Student: A lone tyrosine stands out on a helical patch of prephenate dehydrogenase from Alteromonadaceae, the only aromatic residue of the site. A nanobody is designed against that patch.

The target, possibly one domain of the enzyme, is: MDKTKLIEQIQENLKDIYHKAIDADTVIQQQQEQGKAKYTELFKDSLFKAKDRQFLPYVEELASDLVLLQESQDDEHFVTQLKVMVAKLEQIHGLLANFKQLTR

The starting nanobody is: QVQLQESGGGLVQPGGSLRLSCAASGDTSSLRIMGWYRQSPGKQRELVATISRNGLTYHVYSVKGRFTISRENAKNAWYLQMNSLKPEDTGVYYCHARDSDFNNSWGQGTQVTVSS

Folding the sequences together gives this model.
């Protein structure tokens, strides 16, 4: 197993998600300040411990998961944590895509 | 790179307050997220709070309402105001930054001890 390669792939994925999340959260904050629509239905039913109406908390949970993944010394724990992270990544990509459709 | 230096840790009674400061030096132009992690004895390092370059903040549930992250735009510095401190907040607090390539930078840590 090439842990370094897998970590690099996760980092590139998170880099992309972070940019999209910051842009999305700027829009969400602007609409909340104007008393407009809330996006609470978008964030229901997540794999994340975070429960929020912005994307940044979810990205930061994944970023902290990556810190722990990089510090993992046991292959079994590494694989287990990696599988959880991949599922979370798939979900947040879907959430960001839904958000983009809702704000077109 | 980026060098991070914490200050403001110490011993405080339950219910007390502390303010942690982080000063960043070196090439800080690519930093996107500034924040704080902590590590309690025998536990893994955990995220506490973050602030983005655009001013968006996140606080983990266990500190929300008690801790407030902030930063100074004119200085490469960010802060953690910690109020209503509890014994479970005891640990080493690390100032943290993340750049546009998702590389992490860490301070050396400052001890916070909440004990009567």
């Amino acid at each position: 197993m090439d842990k370094t390669k897998l970590i690099e792939q996760i980092q590139e994925n998170l880099k992309d998600i972070y940019h999209k999340a910051i842009d999305a959260d700027t829009v969400i904050q602007q609409q909340q300040e104007q008393g407009k629509a809330k996006y609470t239905e978008l964030f229901k039913d997540s794999l994340f411990k975070a429960k929020d109406r912005q994307f940044l908390p979810y990205v930061e949970e994944l970023a902290s998961d990556l810190v722990l993944l990089q510090e993992s010394q046991d292959d079994e724990h590494f694989v287990t944590q990696l599988k959880v992270m991949v599922a979370k990544l798939e979900q947040i990509h879907g959430l960001l895509a839904n958000f983009k459709q809702l704000t077109r | 790179q980026v060098q991070l230096q914490e200050s403001g840790g110490g011993l405080v009674q339950p219910g007390g307050s502390l303010r942690l400061s982080c000063a960043a030096s070196g090439d800080t132009s690519s930093l996107r997220i500034m924040g704080w992690y902590r590590q309690s004895p025998g536990k893994q390092r955990e995220l506490v709070a973050t602030i983005s370059r655009n001013g968006l903040t996140y606080h983990v549930y266990s500190v929300k309402g008690r801790f407030t992250i902030s930063r100074e735009n004119a200085k490469n510095a960010w802060y953690l105001q910690m109020n209503s401190l509890k014994p479970e907040d005891t640990g080493v607090y690390y100032c943290h930054a993340r750049d546009s390539d998702f590389n992490n930078s860490w301070g050396q840590g400052t001890q916070v001890t909440v004990s009567s």

How do they meet?

Tutor: The structures and outcomes here are all computed predictions of binding, with nothing measured. Nanobody numbering simply runs along the chain. That tyrosine is the target's Tyr18, and the binder's Arg32 and Ile33 rest against it. The binder's Arg98 pairs with target Glu60, its Asp101 pairs with Lys15, and its Phe102 lies against Leu14, Lys15 and Ala63. Substitutions are always in the nanobody, and each design is compared with the parent, the best one so far.

Student: What does Asp101Ala in CDR3 do?

Tutor: It is predicted to be harmless, with no gain, so the parent stays. Alanine gives up the salt bridge to target Lys15 and only grazes that residue. The bridge may be dispensable, though the nanobody also takes a different pose, which clouds the comparison.

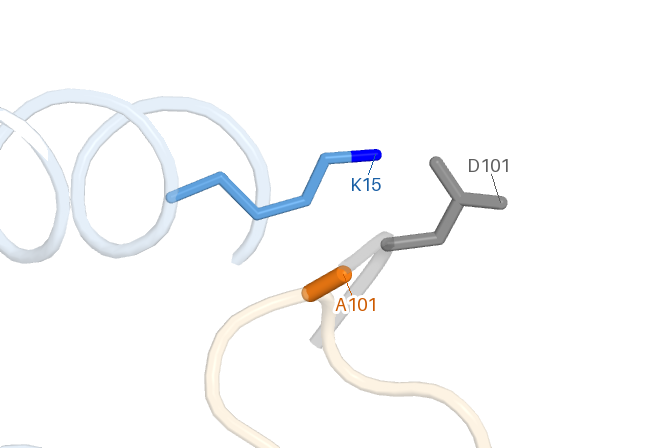
Asp101Ala beside target Lys15, with the old side chain gray, the new one orange and target residues blue. Only one of the repeated predictions is pictured each time, with dashes for its possible hydrogen bonds; the text follows the consensus of the predictions, so the two can differ.

Student: And Arg98Lys, in the same loop?

Tutor: The calculation strongly disfavors it. Arginine forms a salt bridge with target Glu60, whereas lysine lies against Val67 in an altered pose. The charge is the same, so arginine's reach and broad hydrogen-bonding tip are probably what count.

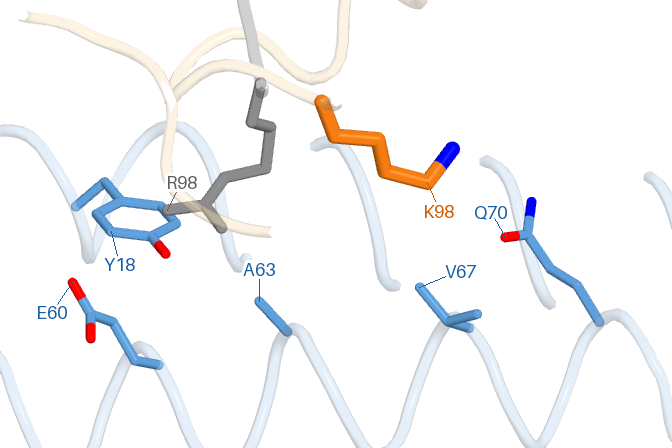
Arg98Lys with target Tyr18, Glu60, Ala63, Val67 and Gln70.

Student: How about Ile33Arg in CDR1?

Tutor: It ranks better and becomes the parent. Isoleucine only rests against target Tyr18 and Glu60. Arginine keeps the Tyr18 contact and adds a salt bridge to Glu60, plausibly because it offers both a greasy stem and a charged tip. CDR3 gains too: Arg98 meets target Ala63, while Asn103 and Asn104 hydrogen-bond to target Gln11 and Gln70, respectively.

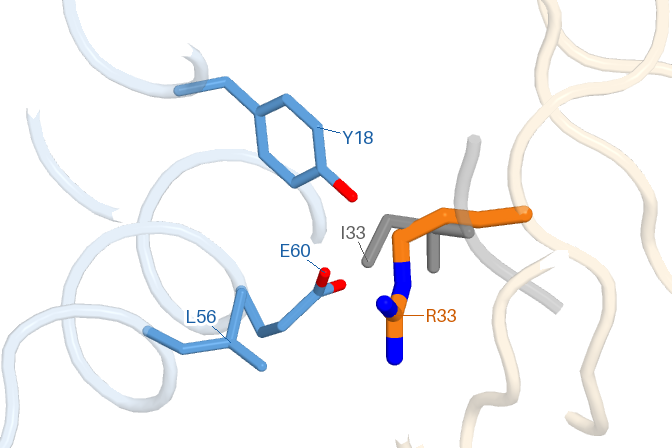
Ile33Arg with target Tyr18, Leu56 and Glu60.

Student: What about Arg33Phe with Thr50Ser in CDR2?

Tutor: The pair ranks far worse. Phenylalanine touches target Tyr18, Leu56 and Glu60 but cannot form the salt bridge, and serine stays against Glu60 as threonine does. The new hydrogen bonds from Asn103 and Asn104 vanish. I suspect the lost charge, though the two substitutions cannot be separated.

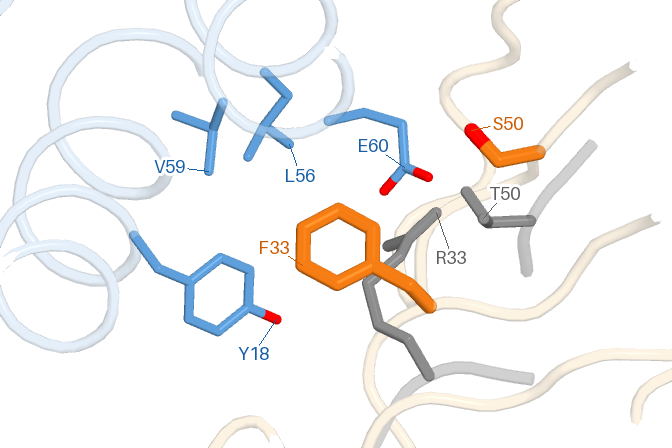
Arg33Phe and Thr50Ser with target Tyr18, Leu56, Val59 and Glu60.

Student: Suppose Arg33Trp comes with Tyr58Lys in CDR2?

Tutor: That is computed to be highly unfavorable. No reliable binding arrangement emerges, so there are no new contacts to read. The design removes both the arginine paired with target Glu60 and the ring lying on target Pro57 and Glu60, and either loss could matter.

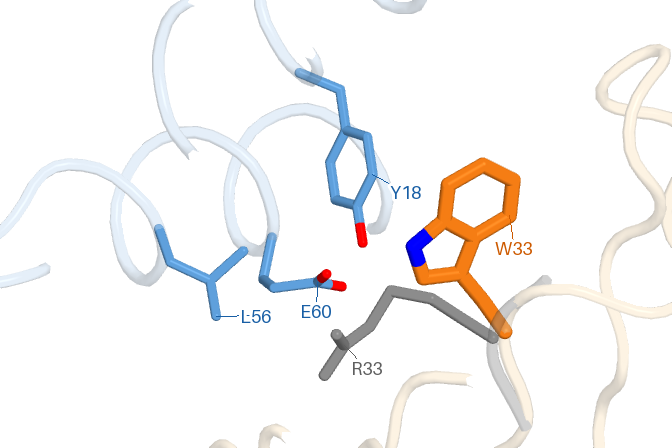
Arg33Trp, overlaid on the parent's pose, with target Tyr18, Leu56 and Glu60.

Student: What happens with Arg32Ile in CDR1 and Arg53Pro in CDR2?

Tutor: The calculation favors them, and both carry forward. Neither arginine holds a lasting contact in the parent. Isoleucine now settles against target Tyr18, a natural partner for a nonpolar side chain, and the binder's Thr50 gains a hydrogen bond to Glu60. Proline makes no lasting contact either, but might stiffen its loop. Neither substitution can take the credit alone.

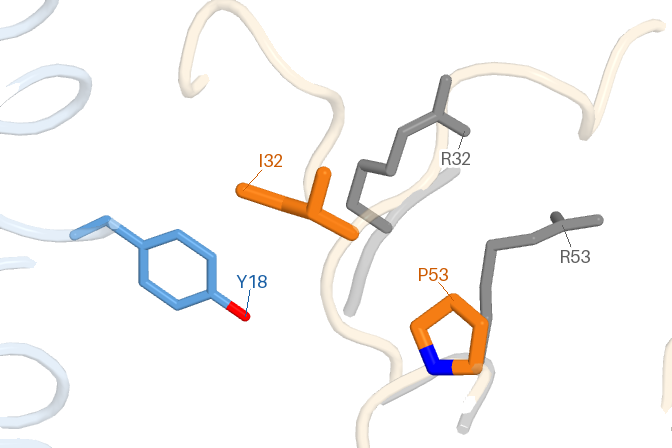
Arg32Ile and Arg53Pro with target Tyr18.

Student: And Phe102Tyr in CDR3?

Tutor: It is predicted to be very harmful. The parent's phenylalanine nestles among target Gln11, Leu14, Lys15, Tyr18 and Ala63, with its backbone hydrogen-bonded to Gln11. With tyrosine, no dependable pose appears. Perhaps that pocket has neither room nor a partner for the hydroxyl.

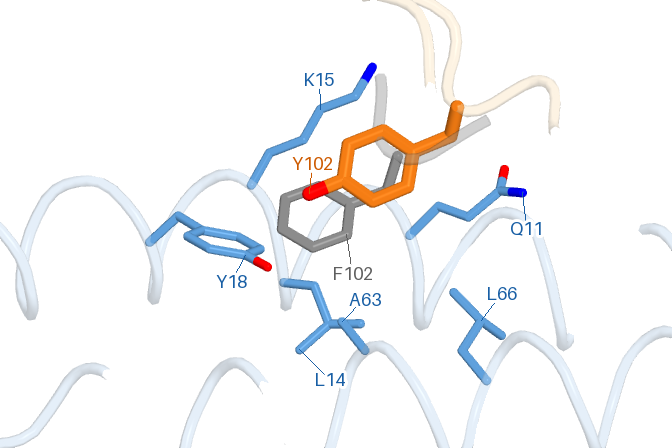
Phe102Tyr with target Gln11, Leu14, Lys15, Tyr18, Ala63 and Leu66.

Student: Where does Arg33Thr with Asn104Asp in CDR3 land?

Tutor: It ranks worse. Threonine hydrogen-bonds to target Tyr18 and Glu60 but offers no salt bridge. Aspartate lacks asparagine's donor group, loses the hydrogen bond to target Gln70, and only skims Gln70 and Val67. The binder's Thr50 and Asp101 also lose their bonds to Glu60 and Lys15. Either substitution could be responsible.

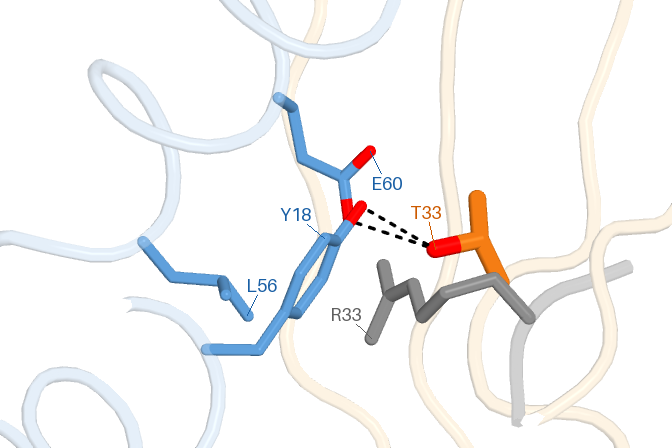
Arg33Thr with target Tyr18, Leu56 and Glu60.

Student: What does Phe102Leu give?

Tutor: A design that ranks far worse. Leucine still touches target Gln11, Leu14, Lys15 and Tyr18, but loses Ala63 and the backbone hydrogen bond. The binder's Thr50 and Asn103 lose their hydrogen bonds too, although Arg98 gains one to Tyr18. Being nonpolar seems insufficient here, and the ring's size and flat shape probably matter.

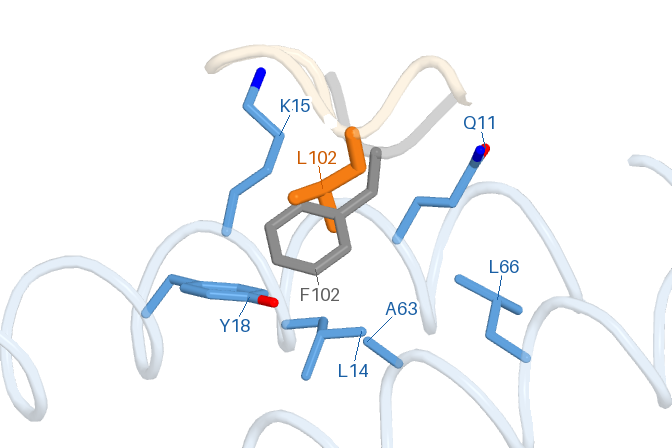
Phe102Leu with target Gln11, Leu14, Lys15, Tyr18, Ala63 and Leu66.

Student: And Arg33Lys together with Phe102Leu?

Tutor: This is strongly disfavored by the calculation, and it yields no trustworthy pose. Lysine could in principle pair with target Glu60 as arginine does, but it does not rescue the leucine. Since Phe102Leu is so costly alone, we learn little about lysine itself.

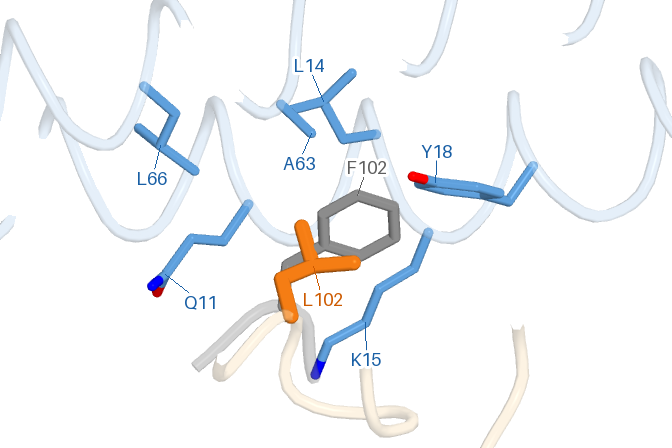
Phe102Leu, from the design that also carries Arg33Lys, with target Gln11, Leu14, Lys15, Tyr18, Ala63 and Leu66.

Student: How does Arg33Ile fare with Leu56Ile in CDR2?

Tutor: The combination is computed to be very unfavorable. Ile33 touches only target Glu60, giving up the salt bridge and the contacts with Tyr18 and Leu56. The binder's Ile56 still meets the target's Leu56, but Thr50 and Tyr58 lose their hydrogen bond and packing, respectively, with Glu60. The earlier gain from Ile33Arg makes its reversal the likelier cause.

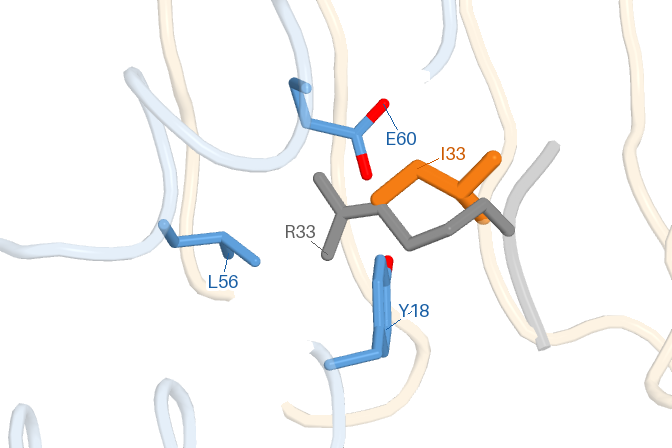
Arg33Ile with target Tyr18, Leu56 and Glu60.

Student: What about Phe102Glu?

Tutor: It ranks far worse, with no credible placement on the target. One might expect glutamate to pair with target Lys15, but it replaces a ring that lies against Leu14, Tyr18 and Ala63. A charge is probably a poor fit for such nonpolar surroundings.

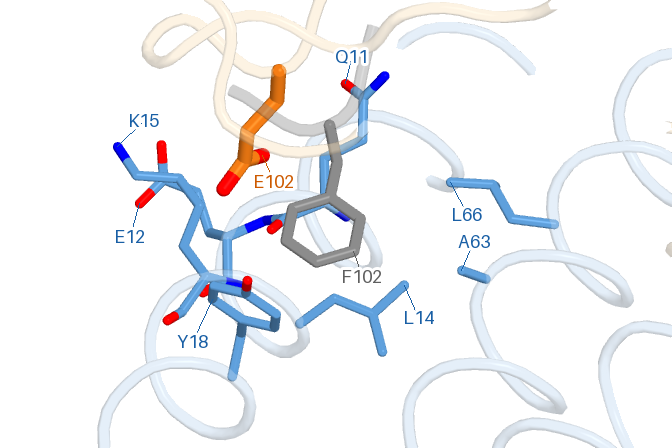
Phe102Glu, overlaid on the parent's pose, with target Gln11, Glu12, Leu14, Lys15, Tyr18, Ala63 and Leu66.

Student: And Tyr58Asp?

Tutor: The prediction is that it is very harmful. Tyrosine covers target Pro57 and Glu60, while aspartate holds on to nothing. The framework's Tyr37 and Leu47 also leave target Ser64, and Arg33 leaves Tyr18. Losing the ring and placing an acid near Glu60 may both contribute.

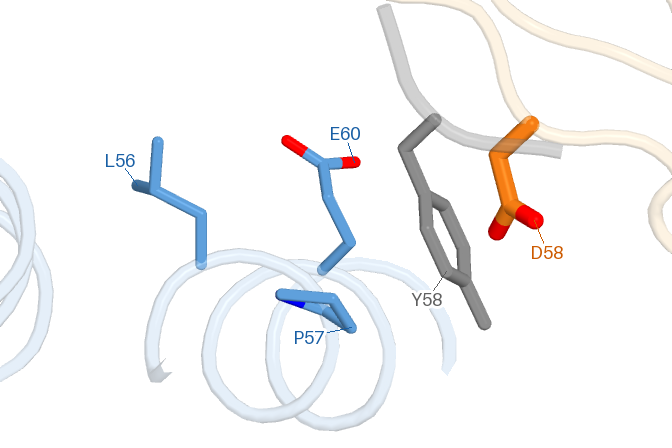
Tyr58Asp with target Leu56, Pro57 and Glu60.

Student: What does Arg33Tyr do?

Tutor: It ranks far below the parent. Tyrosine keeps the contacts with target Tyr18 and Leu56 but no longer engages Glu60, and the binder's Thr50 loses its hydrogen bond there as well. With only one substitution involved, this suggests that packing at position 33 cannot replace the charge pair.

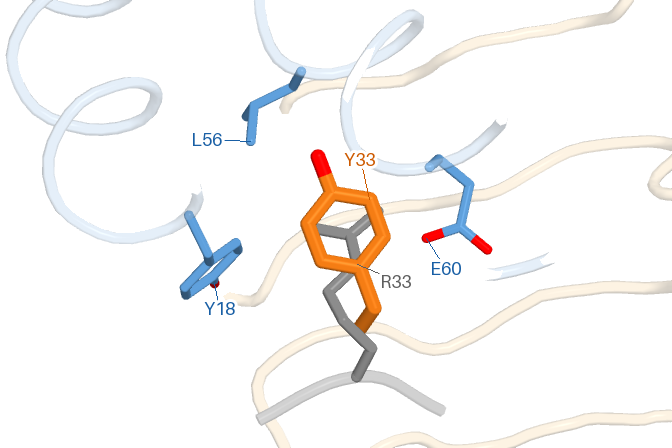
Arg33Tyr with target Tyr18, Leu56 and Glu60.

Student: How about Ser100Trp with Asp101Glu in CDR3?

Tutor: The calculation heavily disfavors them. Tryptophan, like serine, only brushes target Lys15, and glutamate fails to keep aspartate's salt bridge to it. The pose shifts, and the binder's Thr50 leaves Glu60. Since Asp101Ala loses that bridge harmlessly in the starting design, added bulk may be the trouble, though neither substitution is isolated.

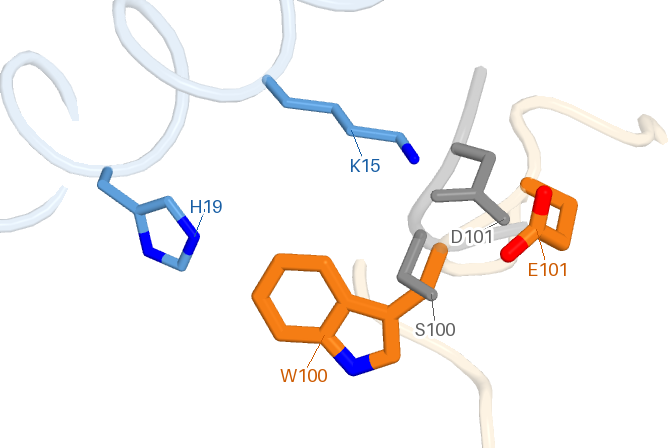
Ser100Trp and Asp101Glu with target Lys15 and His19.

Student: And Leu56Pro with Ser100Thr?

Tutor: They rank about level with the parent, which stays. Proline still lies against the target's Leu56, and threonine is as marginal to Lys15 as serine. The binder's Ser52 gains a hydrogen bond to Tyr18, with no evident net benefit.

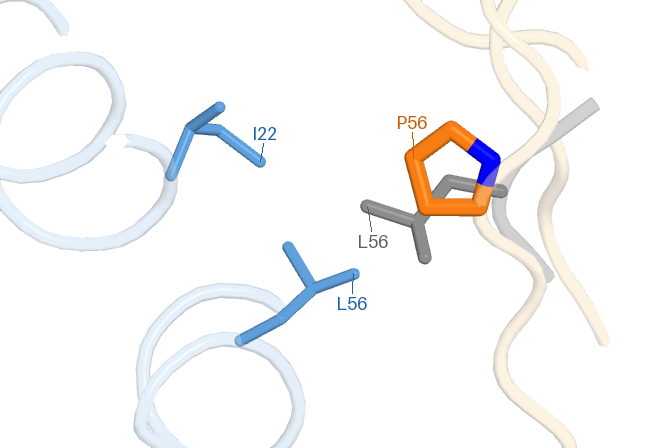
Leu56Pro with target Ile22 and Leu56.

Student: What about Leu56Ile alone?

Tutor: It is predicted to be helpful and becomes the parent. The contacts do not explain why: isoleucine touches the target's Leu56 more lightly than leucine does, and the binder's Thr50 loses packing against Glu60 while keeping its hydrogen bond. The result does support blaming Arg33Ile for the earlier pair's poor ranking.

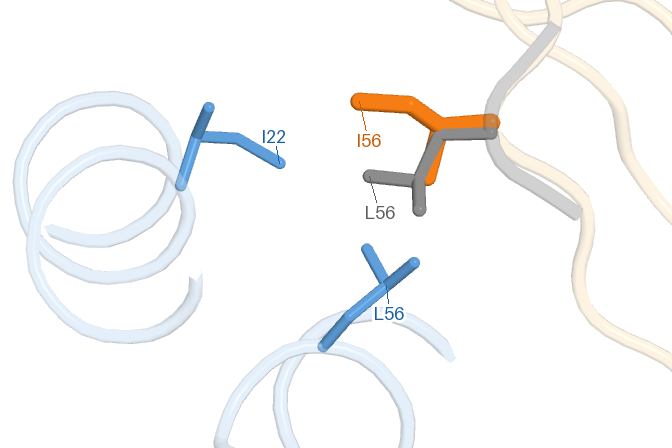
Leu56Ile with target Ile22 and Leu56.

Student: Which design is best overall?

Tutor: That one, carrying Arg32Ile, Ile33Arg, Arg53Pro and Leu56Ile. It ranks far better than the start, and its interface is predicted with confidence.

Its sequence is: QVQLQESGGGLVQPGGSLRLSCAASGDTSSLIRMGWYRQSPGKQRELVATISPNGITYHVYSVKGRFTISRENAKNAWYLQMNSLKPEDTGVYYCHARDSDFNNSWGQGTQVTVSS

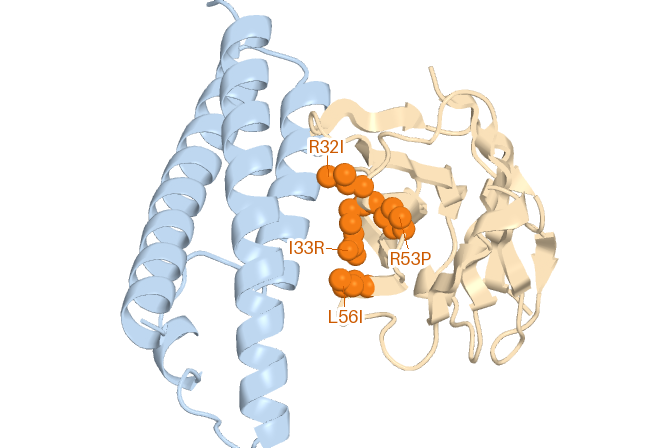
The whole final complex, with the target pale blue, the binder pale orange and the side chains that differ from the start as orange spheres.

Student: So what does this target want from a binder?

Tutor: The predictions favor surrounding target Glu60 with salt bridges from Arg33 and Arg98, a hydrogen bond from Thr50, and the ring of Tyr58, which also covers Pro57. They favor phenylalanine at binder position 102, in the pocket lined by target Leu14, Lys15, Tyr18 and Ala63. Isoleucine at 32 meets Tyr18, though its benefit is seen only alongside Pro53, and isoleucine at 56 is preferred for unclear reasons. The unvaried framework residues Tyr37, Gln44, Leu47 and Trp106 lie along the target helix from Glu60 to Leu68, and the binder's Arg45 pairs with Glu71.

They disfavor uncharged replacements for Arg33, lysine at 98, aspartate at 58, and tyrosine, leucine or glutamate at 102. Positions 100 and 101 appear to tolerate small side chains, but enlarging both together is predicted to be harmful.